Scientist: The target is a bacterial TIGR02450 family Trp-rich protein: MTKRRQLPSKAFTINAPWTALVPVSGWRHYRISATIPASRSDTKLPMIEMMAVCDRAVRFWLSKQELVADLNWVTGWRD

The starting minibinder is: SSREFLRSVARLLTKFPDAEGVAFVIRSQVKERIPRGLDEEAREVIRLIEAKLPSLSPEDREIFEKLIKEIRELLQ

Colleague: All structures and binding effects here come from computation, not measurement.

Scientist: The first trial makes Phe24Ile and Lys31His in the binder's helix 2. Phe24 touches target His29, Trp77 and Arg78, while Lys31 forms a salt bridge with target Asp79. Do they strengthen binding?

Colleague: No, predicted binding stays about the same, so the start remains the incumbent. In an altered pose, Ile24 meets target Trp77, Arg78 and Asp79, while His31 makes no lasting contact.

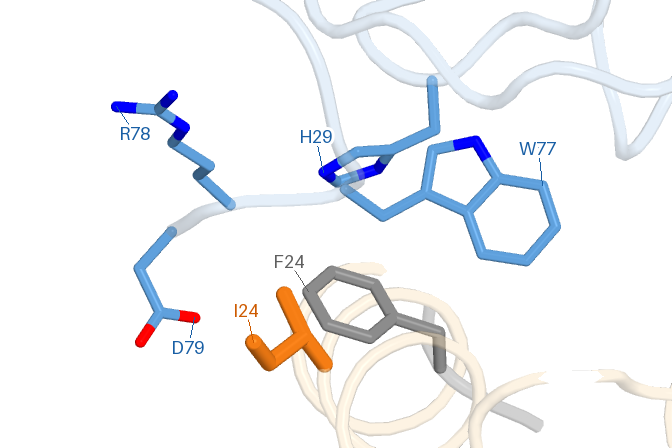
Phe24Ile beside target His29, Trp77, Arg78 and Asp79, with the old side chain gray, the new orange and the target's residues blue. The close-ups each come from a single predicted structure, whose polar contacts are dashed; only those that persist from model to model count as bonds in the text.

Scientist: In helix 1, Ser8 has no steady partner and Leu12 touches target Cys54. Do Ser8Met and Leu12Asn make a better binder?

Colleague: Yes, the predictions say so, and both carry forward. Met8 rests against target Trp27 and Cys54, and Asn12 hydrogen-bonds to that cysteine's backbone. Either the added nonpolar contact or the bond could be responsible.

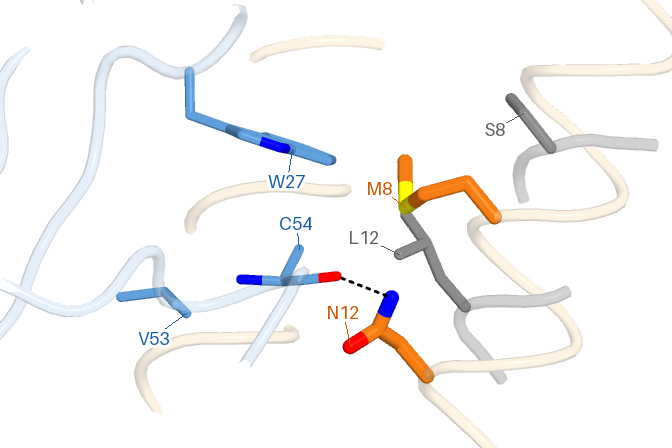
Ser8Met and Leu12Asn beside target Trp27, Val53 and Cys54.

Scientist: Val25 touches target His29, Val53 and Cys54, while Ile68 in helix 4 has no steady contact. Val25Glu with Ile68Val: keep or toss?

Colleague: Either, since modelled binding is essentially unaffected; the incumbent stays. Glu25 touches target Trp27, His29 and Cys54 and hydrogen-bonds to the histidine, perhaps just repaying the cost of burying a charge.

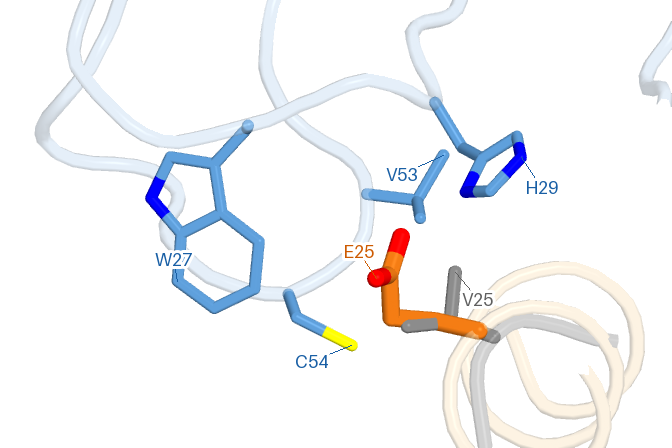
Val25Glu near target Trp27, His29, Val53 and Cys54.

Scientist: Should Val25Glu be avoided alongside Phe16Leu, at a loop position with no steady target contact?

Colleague: No, this pair boosts predicted binding and joins the incumbent. Glu25 makes the same contacts as in the previous trial and Leu16 makes none, so contacts don't explain the difference.

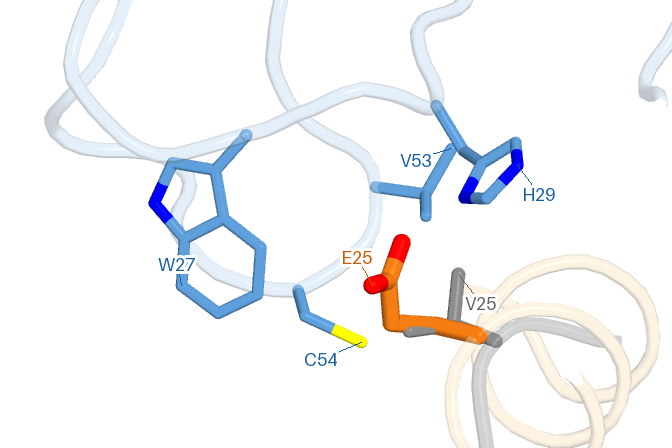
Val25Glu among target Trp27, His29, Val53 and Cys54.

Scientist: The binder's loop residue Pro17 leans on target Arg56, and its Gln29 grazes target Trp27. Could Pro17Glu and Gln29Arg cost some grip?

Colleague: No, the computed grip stays about as before, and neither is kept. Glu17 forms a salt bridge with target Arg56, while Arg29 only brushes target Gly26 and Trp27. Competition from water may leave that bridge worth little.

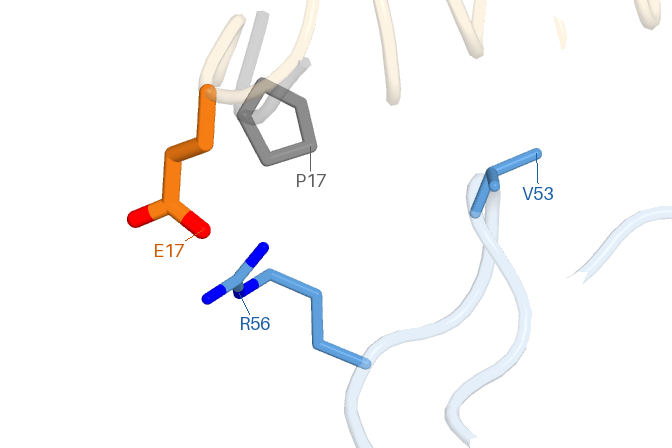
Pro17Glu beside target Val53 and Arg56.

Scientist: Met8 lies against target Trp27 and Cys54, and the binder's Arg27 pairs with target Asp79. Do Met8Glu and Arg27Glu make the association less stable?

Colleague: Yes, it is predicted to be far less stable, so both are dropped. Neither glutamate holds a contact, and binder Asn12 loses target Cys54. Acids probably suit neither the nonpolar patch nor the neighborhood of an aspartate.

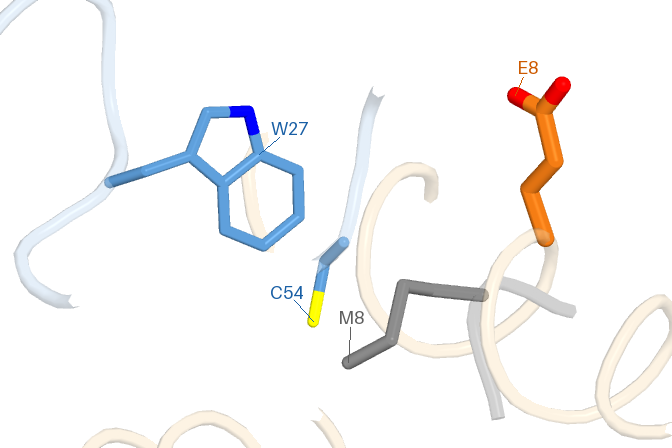
Met8Glu beside target Trp27 and Cys54.

Scientist: Asn12 bonds to the target's Cys54 backbone, and Phe24 touches target His29, Trp77 and Arg78. Do Asn12Arg and Phe24His strengthen binding?

Colleague: No, predicted binding gets much weaker, and the incumbent stands. Arg12 still touches the cysteine but lacks the bond, and His24 loses target Arg78. Either loss may outweigh the hydrogen bonds gained elsewhere.

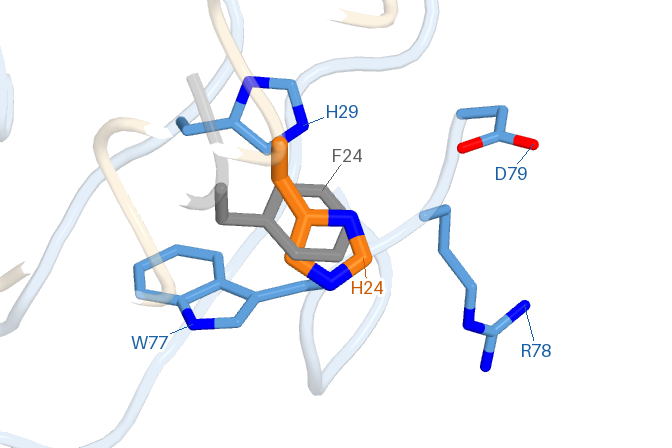
Phe24His near target His29, Trp77, Arg78 and Asp79.

Scientist: Phe24 and Glu25 both contact target His29. Do Phe24Leu and Glu25Asp make a better binder?

Colleague: No, a far worse one in the predictions, so neither stays. Both new residues retain the old partners, but binder Lys31 loses its bridge to target Asp79. The shorter aspartate may pull the helix into a poorer position, though the contacts don't settle it.

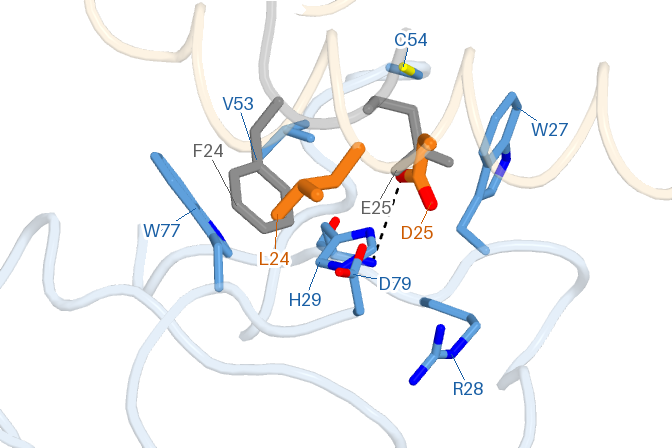
Phe24Leu and Glu25Asp among target Trp27, His29, Cys54, Trp77 and Asp79.

Scientist: Pro17 still touches target Arg56, and Phe24 target His29, Trp77 and Arg78. Pro17Glu with Phe24Lys: keep or toss?

Colleague: Keep; computed binding improves, giving a new incumbent. Lys24 preserves the ring's contacts and takes over from binder Lys31 in bridging to target Asp79. Glu17 merely skims target Arg31, and Glu25 gains a bond to the target's Arg28 backbone. Lysine's long, charge-tipped chain plausibly suits this site, although its effect isn't isolated.

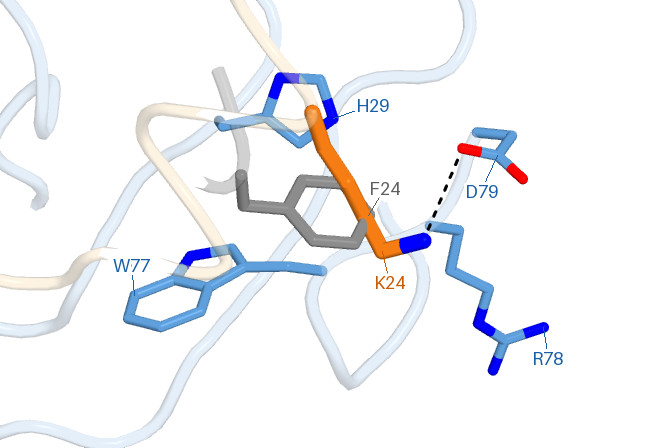
Phe24Lys beside target His29, Trp77, Arg78 and Asp79.

Scientist: The binder's loop residue Asp18 bridges to target Arg31 and touches target Val53 and Trp77; binder Glu20 also meets that tryptophan. Should Asp18Asn and Glu20Gly be avoided?

Colleague: Not necessarily; they're predicted to be neutral, and the incumbent stays. Asn18 keeps the nonpolar contacts without the bridge, and Gly20 hardly reaches the tryptophan, suggesting neither acid is essential.

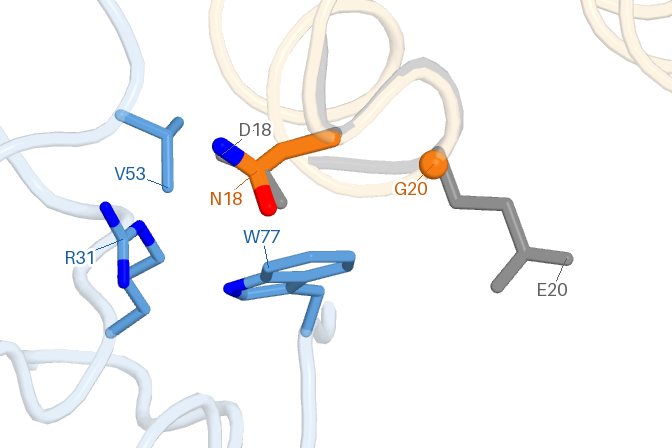
Asp18Asn and Glu20Gly near target Arg31, Val53 and Trp77.

Scientist: Lys24 pairs with target Asp79, and Glu25 hydrogen-bonds to target Arg28 and His29. Could Lys24Ile and Glu25Arg cost some grip?

Colleague: Yes, the modelled grip loosens sharply, and both are discarded. No reliable bound arrangement emerges. Since isoleucine is tolerated in the first trial, suspicion falls on the bulky, positive Arg25, though losing the lysine's bridge may matter too.

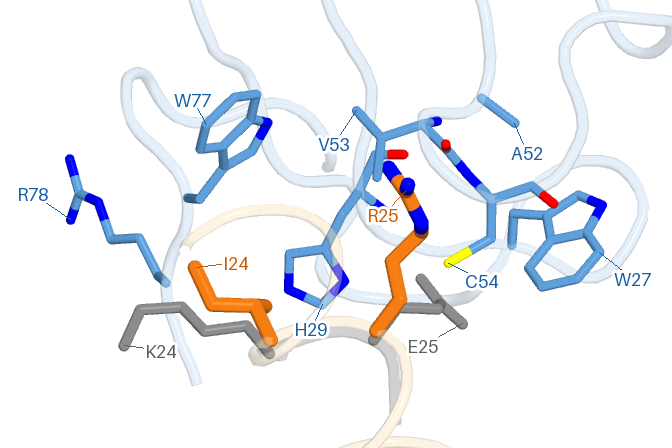
Lys24Ile and Glu25Arg laid onto the earlier design's pose, near target Trp27, His29, Cys54 and Trp77.

Scientist: Asp18 pairs with target Arg31, and Glu25 sits among target Trp27, Arg28, His29 and Cys54. Do Asp18His and Glu25Ser make the association less stable?

Colleague: No, predicted stability is about the same, leaving the incumbent in place. His18 hydrogen-bonds to target Arg31, while Ser25 touches target Trp27 and Cys54 and bonds to target His29. These contacts may stand in for those of the acids.

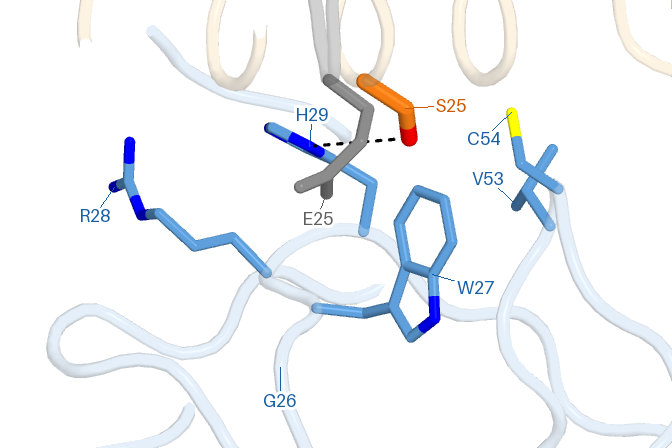
Glu25Ser among target Trp27, Arg28, His29 and Cys54.

Scientist: Glu20 touches target Trp77, and Glu25 bonds to target Arg28 and His29. Do Glu20Leu and Glu25Asp strengthen binding?

Colleague: No, computed binding gets far weaker, so neither is retained. The binder can't be placed with confidence. Both trials containing Asp25 fare badly, hinting that its carboxylate sits awkwardly on the shorter side chain.

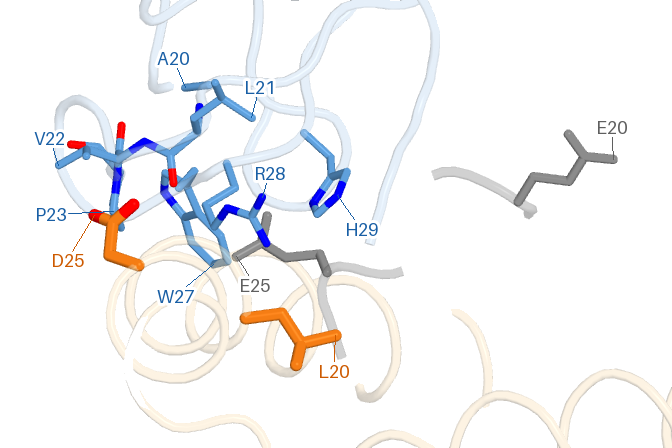
Glu20Leu and Glu25Asp laid onto the earlier design's pose, with target Trp27, Arg28 and His29.

Scientist: Val22 in helix 2 touches target Cys54, as does Glu25. Do Val22Ser and Glu25Arg make a better binder?

Colleague: No, a much worse one is predicted, and the incumbent holds. The pose is uncertain, but arginine may crowd the site, and serine may give up useful nonpolar contact.

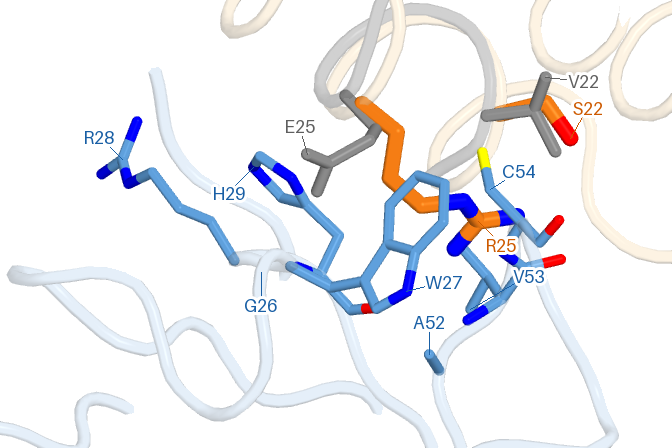
Val22Ser and Glu25Arg overlaid on the earlier design's pose, near target Trp27, His29, Val53 and Cys54.

Scientist: Glu20Ser and Glu25Asn replace the acids touching target Trp77 and His29, respectively. Keep or toss?

Colleague: Toss; predicted binding worsens greatly, with no dependable pose to inspect. Position 20 tolerates glycine, so Asn25 is the likelier cause, perhaps because its short amide cannot reproduce glutamate's hydrogen bonds.

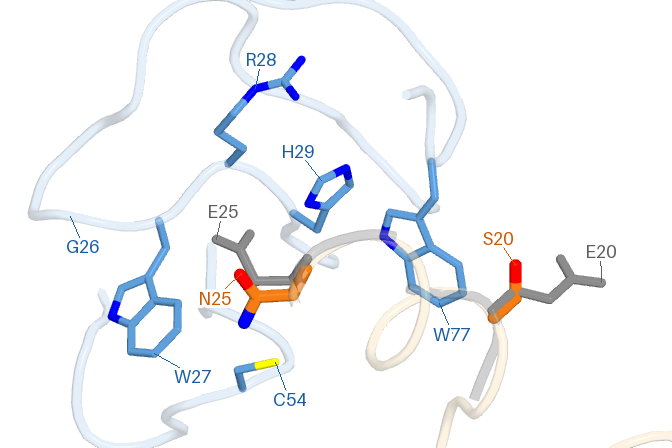
Glu20Ser and Glu25Asn laid onto the earlier design's pose, near target Arg28, His29, Cys54 and Trp77.

Scientist: Gly21 in helix 2 lightly brushes target His29, Val53 and Trp77, and Glu25 bonds to that histidine. Should Gly21Trp and Glu25Leu be avoided?

Colleague: Yes, modelled binding drops steeply, and neither is kept. No trustworthy pose appears. Tryptophan may not fit in glycine's space, and leucine's side chain cannot hydrogen-bond, although valine is tolerated at 25 without doing so.

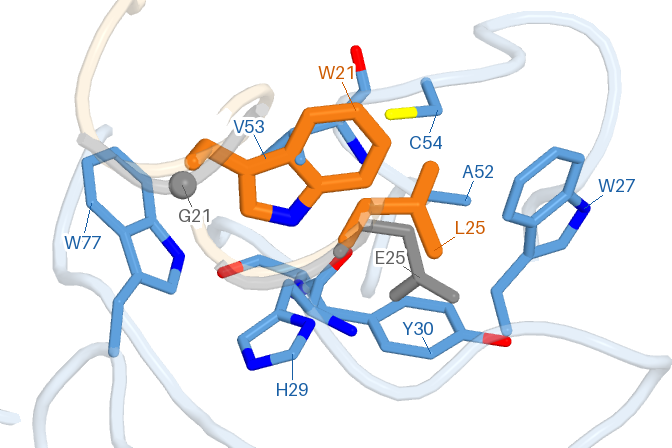
Gly21Trp and Glu25Leu overlaid on the earlier design's pose, near target Trp27, His29, Val53 and Trp77.

Scientist: Which design is best overall?

Colleague: The one carrying the substitutions Ser8Met, Leu12Asn, Phe16Leu, Pro17Glu, Phe24Lys and Val25Glu, predicted to bind far better than the start: SSREFLRMVARNLTKLEDAEGVAKEIRSQVKERIPRGLDEEAREVIRLIEAKLPSLSPEDREIFEKLIKEIRELLQ

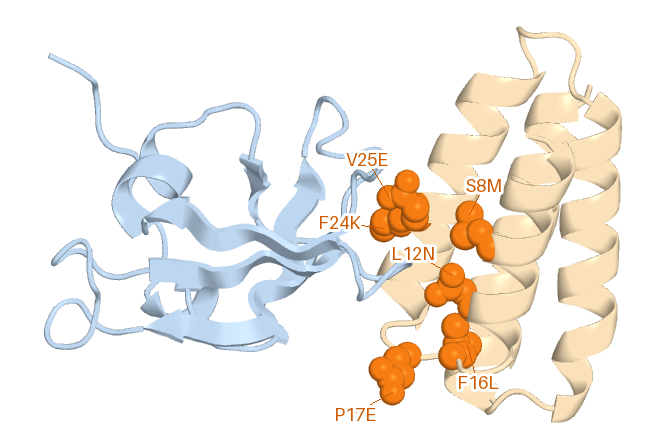
The whole final complex, with the target pale blue, the binder pale orange and side chains that differ from the start as orange spheres.

Scientist: What does this target want from a binder?

Colleague: On helix 1, the predictions favor a nonpolar side chain like methionine at 8, against target Trp27 and Cys54, and asparagine at 12, bonding to that cysteine's backbone. On helix 2, they favor lysine at 24, lying along target His29, Trp77 and Arg78 and joining binder Arg27 in pairing with target Asp79. At 25 they favor glutamate, bonded to target His29 and the Arg28 backbone, though serine and valine appear tolerable. Binder positions 17, 18 and 20 seem more forgiving.

They disfavor acids at binder positions 8 and 27, Arg12 combined with His24, and aspartate or arginine at 25. Asparagine or leucine at 25 and bulk at 21 are also suspect. Because the substitutions come in pairs, each single-residue preference remains an inference.